Replacements in a nanobody directed at a STAS domain-containing protein

The surface covered by the nanobody was a mostly helical patch of a STAS domain-containing protein from Pseudomonadota, with a mixture of nonpolar, polar and charged side chains. All structures and binding outcomes below came from computation, not experiment.

Target sequence: MIEREGNLLYVSGALTMETVAALRDLDVSVDETSALVIDLAKVETVDSAAVGLLLAWLRQAQERGMTLSYTNLPSNLVSLAQMYGVAELLPV

Starting nanobody: QLQLVESGGGLVQAGGSMRLSCAASGTDSLGIMGWHRQAPGKQRELVAKIFGGRTSYDDSVKGRFTISRDNTKNTVYLQMNSLKVEDTAVYYCAAISLDDFDGTYWGQGTQVTVSS

Modelled complex:
């Protein structure tokens, strides 16, 4: 589930192969906001699809000319990103 | 299905330069691309990765190697400068699709030999 408060997006629940398809398109209002912060503190369940989603959102933000960053990444998500060798590619 | 074809390898003198190319074919949704290398008697190791303008390099090649990507040709390049004998290896192009993140796609590899 995603809840927006200004330039902050709060993500909760599961980011798995079963759930990420509905979240794939970053639905951000087209306005003057040039920076987006995605808070992952309440994400509890992840698999490799979660890492793919974060990279897909980064690509979409760049295509729209937006700066995107991630905060409060759960340790299991960080471990997956490190395992795939892509942790350095995420904007934290 | 994603397919990767490397080119540009060969023999070069130490201190010289070489540019590797990797052409990708498949879906338009190319993910993370990069280069790995395997020297004789050693494990395959990461050299460089690129995604969305962000890059990552192994410490042994920083300042000497540059990875770049041409999205219009679905091609990734590795510019290798100030080559050393220890850079001698088979260089493999690698890609990960954002749709299937559990699998890495590999090219056949291209030999780079740096002579003193």
């Amino acid at each position: 589930m995603i809840e927006r408060e200004g330039n902050l997006l709060y993500v909760s629940g599961a980011l798995t192969m079963e759930t990420v398809a509905a979240l794939r398109d970053l639905d951000v209002s087209v306005d003057e906001t040039s920076a987006l912060v995605i808070d992952l503190a309440k994400v509890e369940t992840v698999d490799s699809a979660a890492v793919g989603l974060l990279l897909a959102w980064l690509r979409q933000a760049q295509e729209r000319g937006m700066t995107l960053s991630y905060t409060n990444l759960p340790s299991n998500l960080v471990s997956l990103a490190q395992m795939y060798g892509v942790a350095e590619l995420l904007p934290v | 299905q994603l397919q990767l074809v490397e080119s540009g390898g060969g023999l070069v003198q130490a201190g010289g330069s070489m540019r590797l190319s990797c052409a990708a074919s498949g879906t338009d949704s190319l993910g993370i691309m990069g280069w790995h290398r395997q020297a004789p008697g050693k494990q395959r190791e990461l050299v460089a990765k690129i995604f969305g303008g962000r890059t990552s390099y192994d410490d042994s090649v920083k300042g000497r190697f540059t990875i770049s990507r041409d999205n219009t040709k679905n091609t990734v390049y590795l510019q290798m400068n100030s080559l050393k004998v220890e850079d001698t290896a088979v260089y493999y192009c690698a890609a990960i699709s954002l749709d299937d993140f559990d699998g890495t796609y590999w090219g056949q590899g291209t030999q780079v030999t740096v002579s003193s």

Residues were numbered sequentially along each chain, not by an antibody scheme. Each mutant was built on the best design so far, initially the starting nanobody.

1. R54I/T55L/L98W made CDR2 more hydrophobic and enlarged a CDR3 side chain. The original contacts were unknown, as the starting nanobody could not be placed reliably on the target. Due to these replacements, the predicted interaction was undermined. The mutant had no dependable pose either and was discarded.

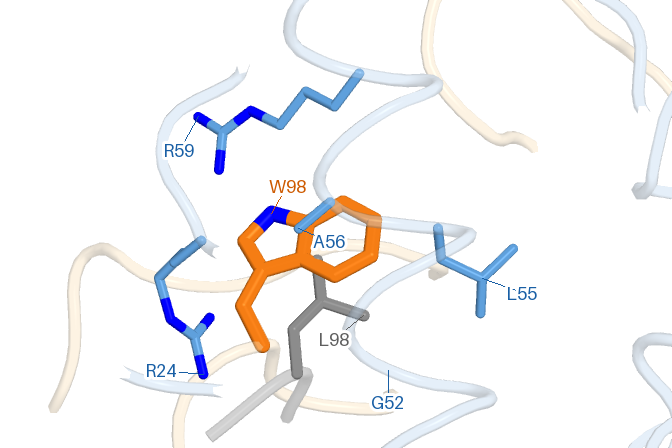
L98W, with the old side chain in gray, the new one in orange and target residues including L55, A56 and R59 in blue. Only one of the repeated predictions is pictured each time, with dashes for its possible hydrogen bonds; the text follows the consensus of the predictions, so the two can differ.

2. F51V/G52D/D102L removed a ring and added an acid in CDR2, and removed an acid from CDR3. Computed against the start, the outcome was negative for binding. Placement stayed uncertain, so no contact explained the loss.

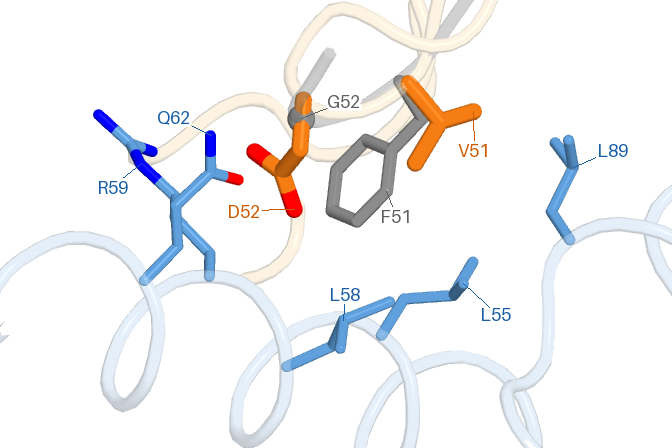
F51V and G52D with target L55, R59 and Q62.

3. G31F/F51M/D102L added a ring to CDR1, traded the CDR2 ring for a flexible chain and made a CDR3 acid nonpolar. The combination tended to worsen predicted binding and gave no trustworthy contacts.

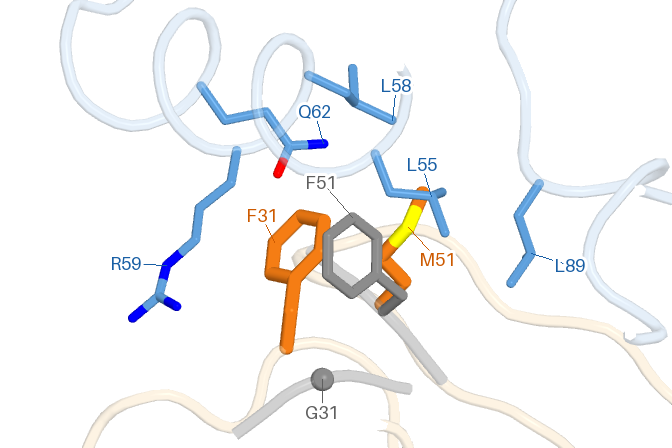
F51M and G31F with target L55, L58 and R59.

4. I32F/R54S/D102E/G103K enlarged a CDR1 residue, lengthened a CDR3 acid and moved a positive charge from CDR2 to CDR3. Under these replacements, modelled binding was worse, and the pose remained unresolved.

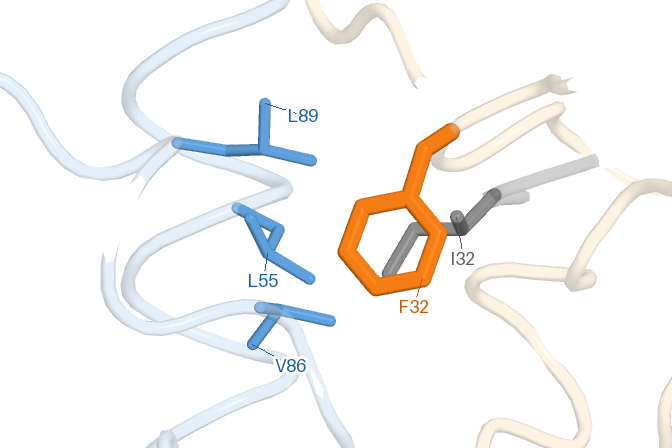
I32F with target L55, V86 and L89.

5. F51L/R54L/L98I put leucines in place of a ring and a charge in CDR2, and shifted a side-chain branch in CDR3. These changes weakened the predicted interaction. The nanobody's position was too doubtful to suggest why.

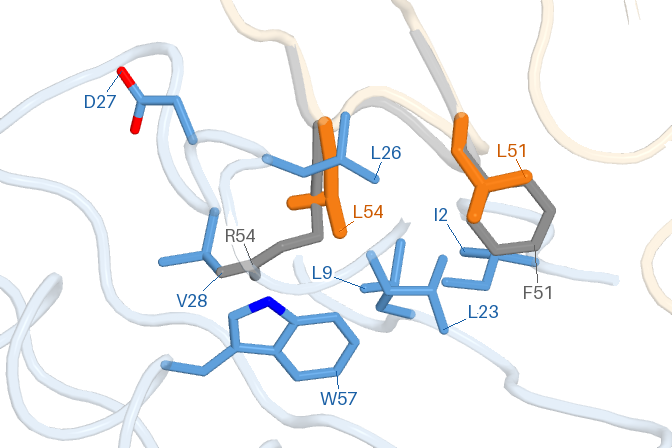
R54L and F51L, with the old binder laid onto the new pose, and target L23, L26 and W57.

6. R54I/L98D/D102E removed a positive charge from CDR2 and made CDR3 more acidic. Relative to the start, the computed outcome was unfavorable for binding, again without an interpretable interface.

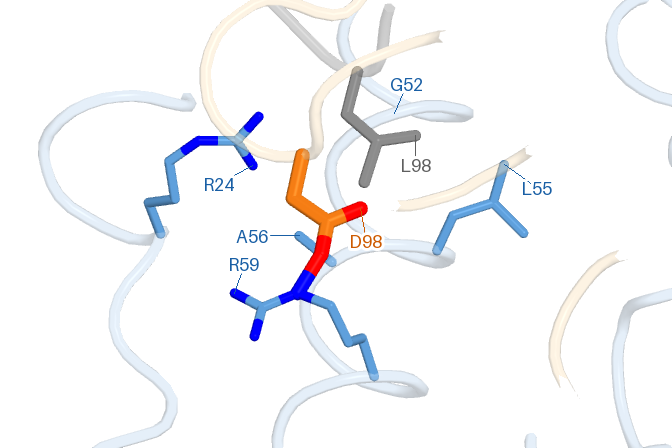
L98D with target R24, L55 and R59.

7. S29E/G31Q/I32F/L98D placed larger residues in CDR1 and added an acid to both CDR1 and CDR3. This set tended to reduce predicted binding, and no credible pose emerged.

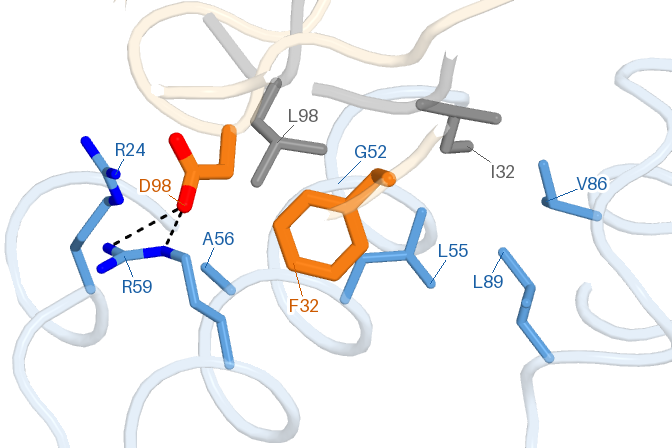
L98D and I32F with target L55, A56, R59 and L89.

8. I32L/R54M/L98M exchanged nonpolar residues in CDR1 and CDR3 and neutralized the CDR2 arginine. With these replacements, binding was expected to be poorer. The contacts could not be assigned.

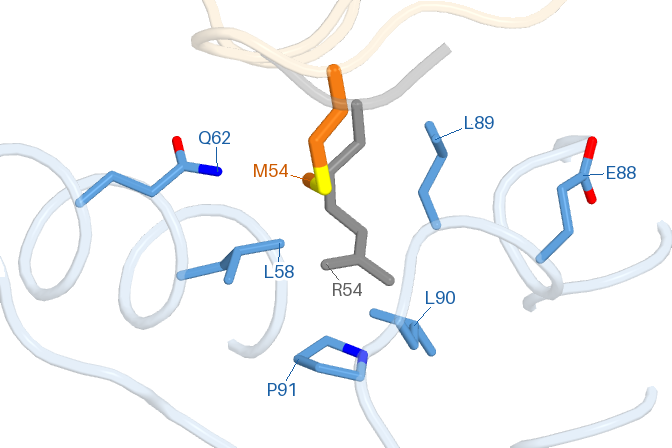
R54M with target L58, L89 and P91.

9. G31Y/F51L/G52H replaced glycines in CDR1 and CDR2 with rings and made binder position 51 aliphatic. The modelled interaction suffered as a result, with no settled pose to explain it. The start remained the best design so far.

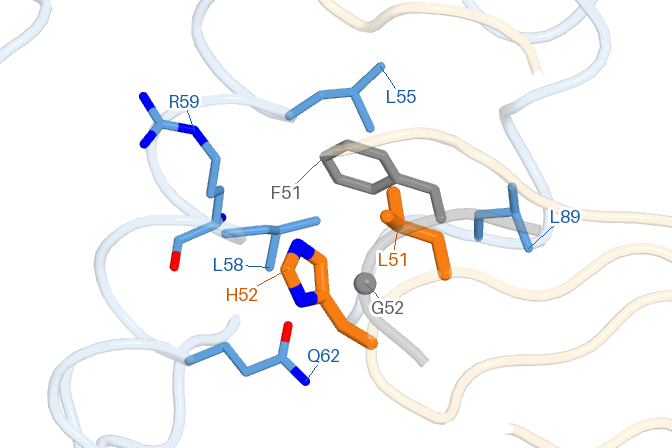
F51L and G52H with target L55, R59 and Q62.

10. S29I/F101L made a CDR1 serine nonpolar and exchanged a CDR3 ring for a smaller side chain. Computed against the start, the outcome was positive for binding. The nanobody now took a defined position, with its L101 against target V51 and Y84, while its I29 only grazed target R59. The nonpolar CDR3 contact may have helped, but neither replacement was tested alone. Both were carried forward.

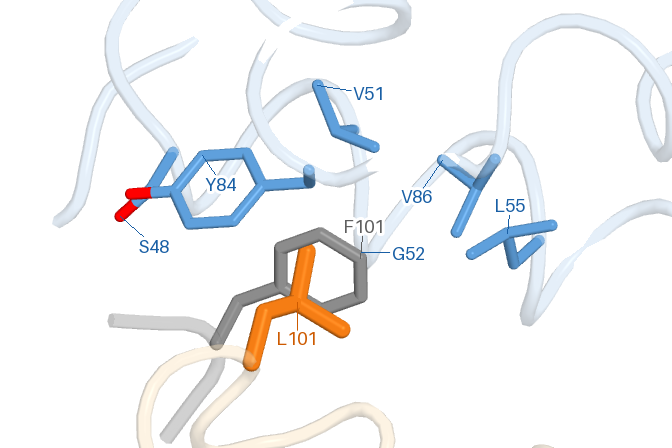
F101L with target V51, L55 and Y84.

11. I29S/G52D/S56Y/L98M restored the CDR1 serine and altered CDR2 and CDR3. Binder I29 had grazed target R59, and the G52 backbone had hydrogen-bonded to target Q62. Binder S56 had rested on target E88, and L98 on target L55 and A56. The combination tended to improve predicted binding and was kept. Binder D52 formed a salt bridge with target R59, Y56 and M98 retained their predecessors' partners, and S29 made no lasting contact. Elsewhere, the binder's L30 backbone bonded to target R59 and its K49 met target E88, while its R54 left target L90. Better engagement of the target arginine was a plausible reason for the gain.

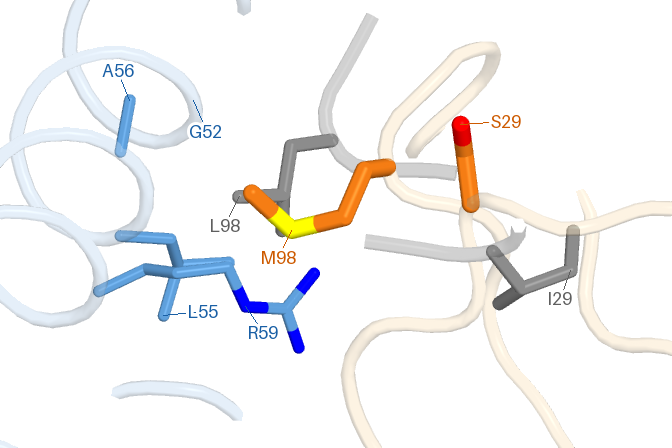
L98M and I29S with target L55, A56 and R59.

12. I96S/L101F/D102E lay entirely in CDR3. Binder I96 had brushed target Y84, L101 had lain against target V51 and Y84, and D102 had hydrogen-bonded to that tyrosine. Under these replacements, modelled binding was better, and the mutant became the best design so far. The restored F101 covered target S48, V51, G52 and Y84. Binder E102 hydrogen-bonded to target S48 and packed against it and Y84, whereas S96 had no stable partner. In this background the ring may have filled space over the target glycine while the longer acid reached the serine, though their effects were not separated.

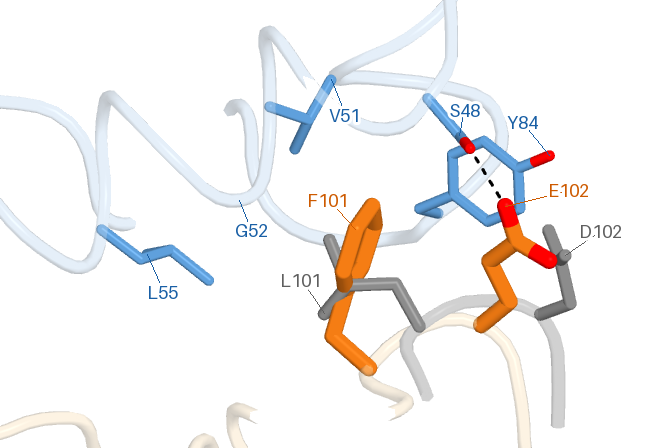
L101F and D102E with target S48, V51, G52 and Y84.

13. L30W/Y56N/G103K changed a residue in each CDR. The binder's L30 backbone had bonded to target R59, its Y56 had leaned on target E88, and its G103 had lacked a regular contact. Due to these replacements, the predicted interaction was reinforced, and all were retained. The new residues behaved like the old ones, so their own contacts did not explain the gain. The effect may have been indirect, since binder I32 now packed against target L55, and D52 against target R59 and Q62.

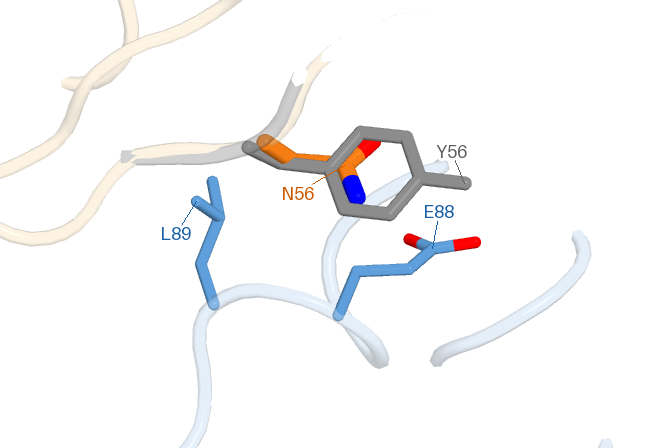
Y56N with target E88 and L89.

14. D52G/M98G/E102D trimmed side chains in CDR2 and CDR3. Binder D52 had paired with target R59, M98 had covered target L55, A56 and R59, and E102 had bonded to target S48. Computed against the best design so far, the outcome was strongly negative for binding. The glycines hardly reached the target, and D102 kept only target Y84. The salt bridge from binder K49 to target E88 also disappeared. A new one from binder D99 to target R24 apparently could not offset such broad losses, and the mutant was dropped.

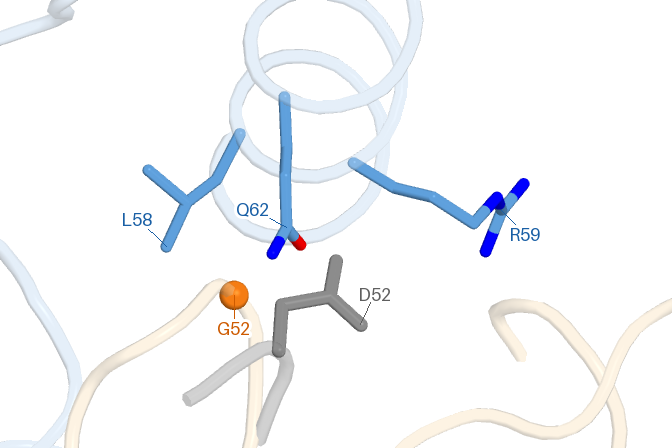
D52G with target L58, R59 and Q62.

15. D52Y/N56Y/F101Y introduced tyrosines where the binder had touched target R59 and Q62, target E88, and the patch around target V51, respectively. The set tended to worsen predicted binding greatly and was rejected. Binder Y52 kept the packing but not the salt bridge, and Y56 still met target E88. Binder Y101 bonded to the backbone of target S48 but lost target L55. Binder W30 and F51 also lost their contacts with target R59, so a looser hold on that arginine was a likely contributor.

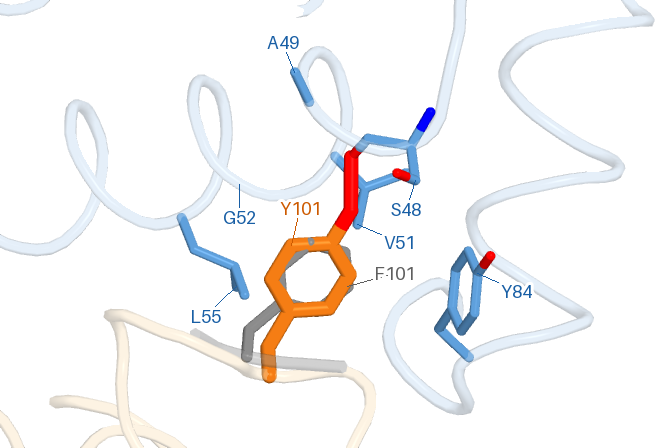
F101Y with target S48, V51, L55 and Y84.

16. D52G/N56S/M98L/E102D restored starting residues at CDR2 positions that had touched target R59, Q62 and E88, and at CDR3 positions facing target L55, A56, R59, S48 and Y84. Under these replacements, modelled binding was far worse, and none was kept. The salt bridge to target R59 and the hydrogen bond to target S48 vanished. Binder S56 only skimmed the surface, and L98 missed target A56. New bonds from binder G52 to target Q62, and from R54 to the backbone of target L89 and L90, seemed a poor substitute.

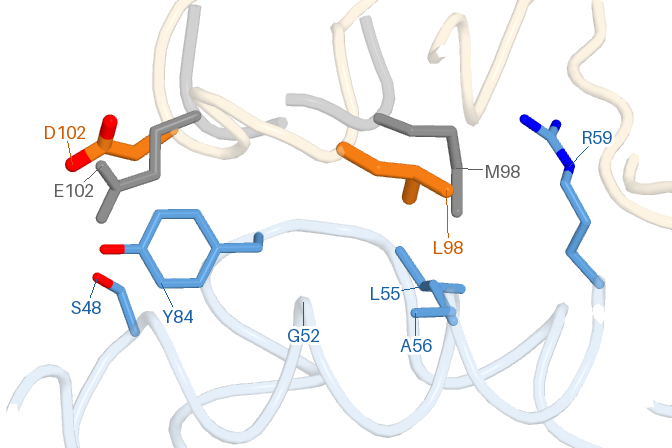
M98L and E102D with target S48, L55, R59 and Y84.

17. W30F/N56S/M98L/E102D altered the CDR1 residue whose backbone had bonded to target R59, along with those facing target E88, L55 and S48. These changes severely undermined the predicted interaction and were discarded. Binder F30 and D102 made only glancing contacts, L98 missed target R59, and I32 left target L55 and L89, although S56 gained a hydrogen bond to target E88. Binder D52 was still present, which suggested that it could not sustain the interface without the surrounding contacts.

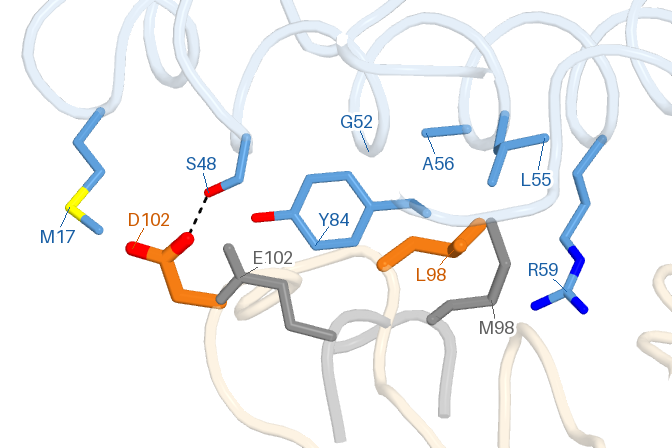
M98L and E102D with target M17, S48, L55 and A56.

18. F51W/D52E/T55I enlarged CDR2 residues. Binder F51 had sat on target L55, L58 and R59, D52 had engaged target R59 and Q62, and T55 had just reached target L89. Compared with the best design so far, the computed outcome was strongly unfavorable for binding, and the mutant was set aside. Binder E52 preserved the salt bridge but lost target Q62, W51 lost target L58, and I55 stayed marginal. Binder I32 and M98 also lost some packing. The added bulk probably disturbed a close fit that charge pairing alone could not replace.

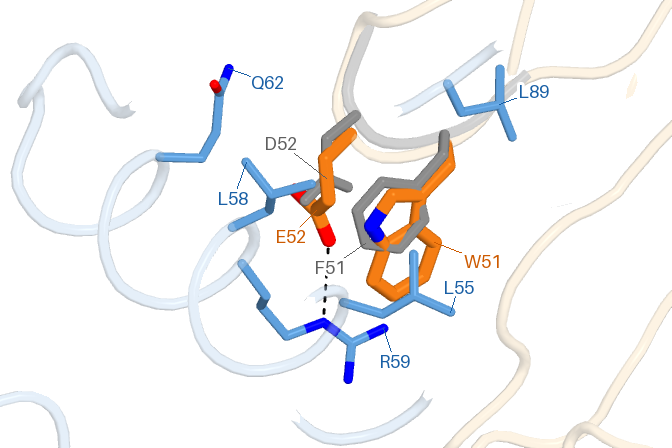
F51W and D52E with target L55, L58, R59 and Q62.

19. D52G/E102D removed the CDR2 acid paired with target R59 and shortened the CDR3 acid bonded to target S48. The pair tended to worsen predicted binding sharply and was not kept. Both interactions were lost, leaving the G52 backbone bonded to target Q62 and D102 against target Y84. Binder M98 also left target R59. At least one of the acids therefore appeared important, and this pair could account for much of the decline in mutants 14 and 16.

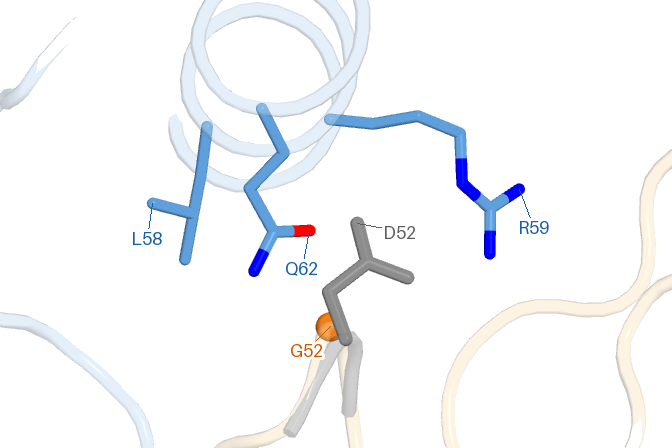
D52G with target L58, R59 and Q62.

The best design overall was mutant 13, which had a confidently modelled interface and was predicted to bind far better than the start. It carried L30W/G52D/S56N/I96S/L98M/D102E/G103K. Both replacements from mutant 10 had been reversed along the way.

Final nanobody: QLQLVESGGGLVQAGGSMRLSCAASGTDSWGIMGWHRQAPGKQRELVAKIFDGRTNYDDSVKGRFTISRDNTKNTVYLQMNSLKVEDTAVYYCAASSMDDFEKTYWGQGTQVTVSS

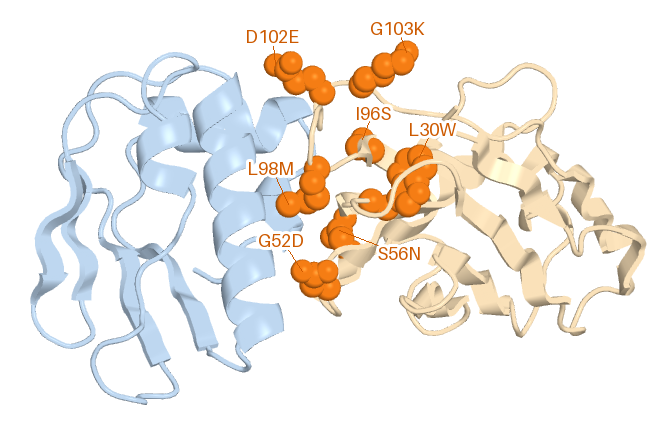
The whole final complex, with the target in pale blue, the binder in pale orange and side chains that differ from the start as orange spheres.

The predictions favored nonpolar packing around target L55, supplied by binder I32, phenylalanines at 51 and 101, and methionine at 98. Around this they favored a short acid at binder position 52 for target R59 and a longer acid at 102 for target S48. The backbone of binder W30 also held target R59, while binder K49 paired with target E88, N56 rested on the same glutamate, and R54 lay against target L89 and P91.

These preferences came from combined replacements and depended on context, since G52D, L98M and D102E each also appeared in poorer mutants of the start. Once the interface had formed, the predictions disfavored combinations that removed or lengthened the acid at binder position 52, shortened the one at 102, replaced M98, or enlarged the rings at 51 or 101, even when new polar contacts formed elsewhere.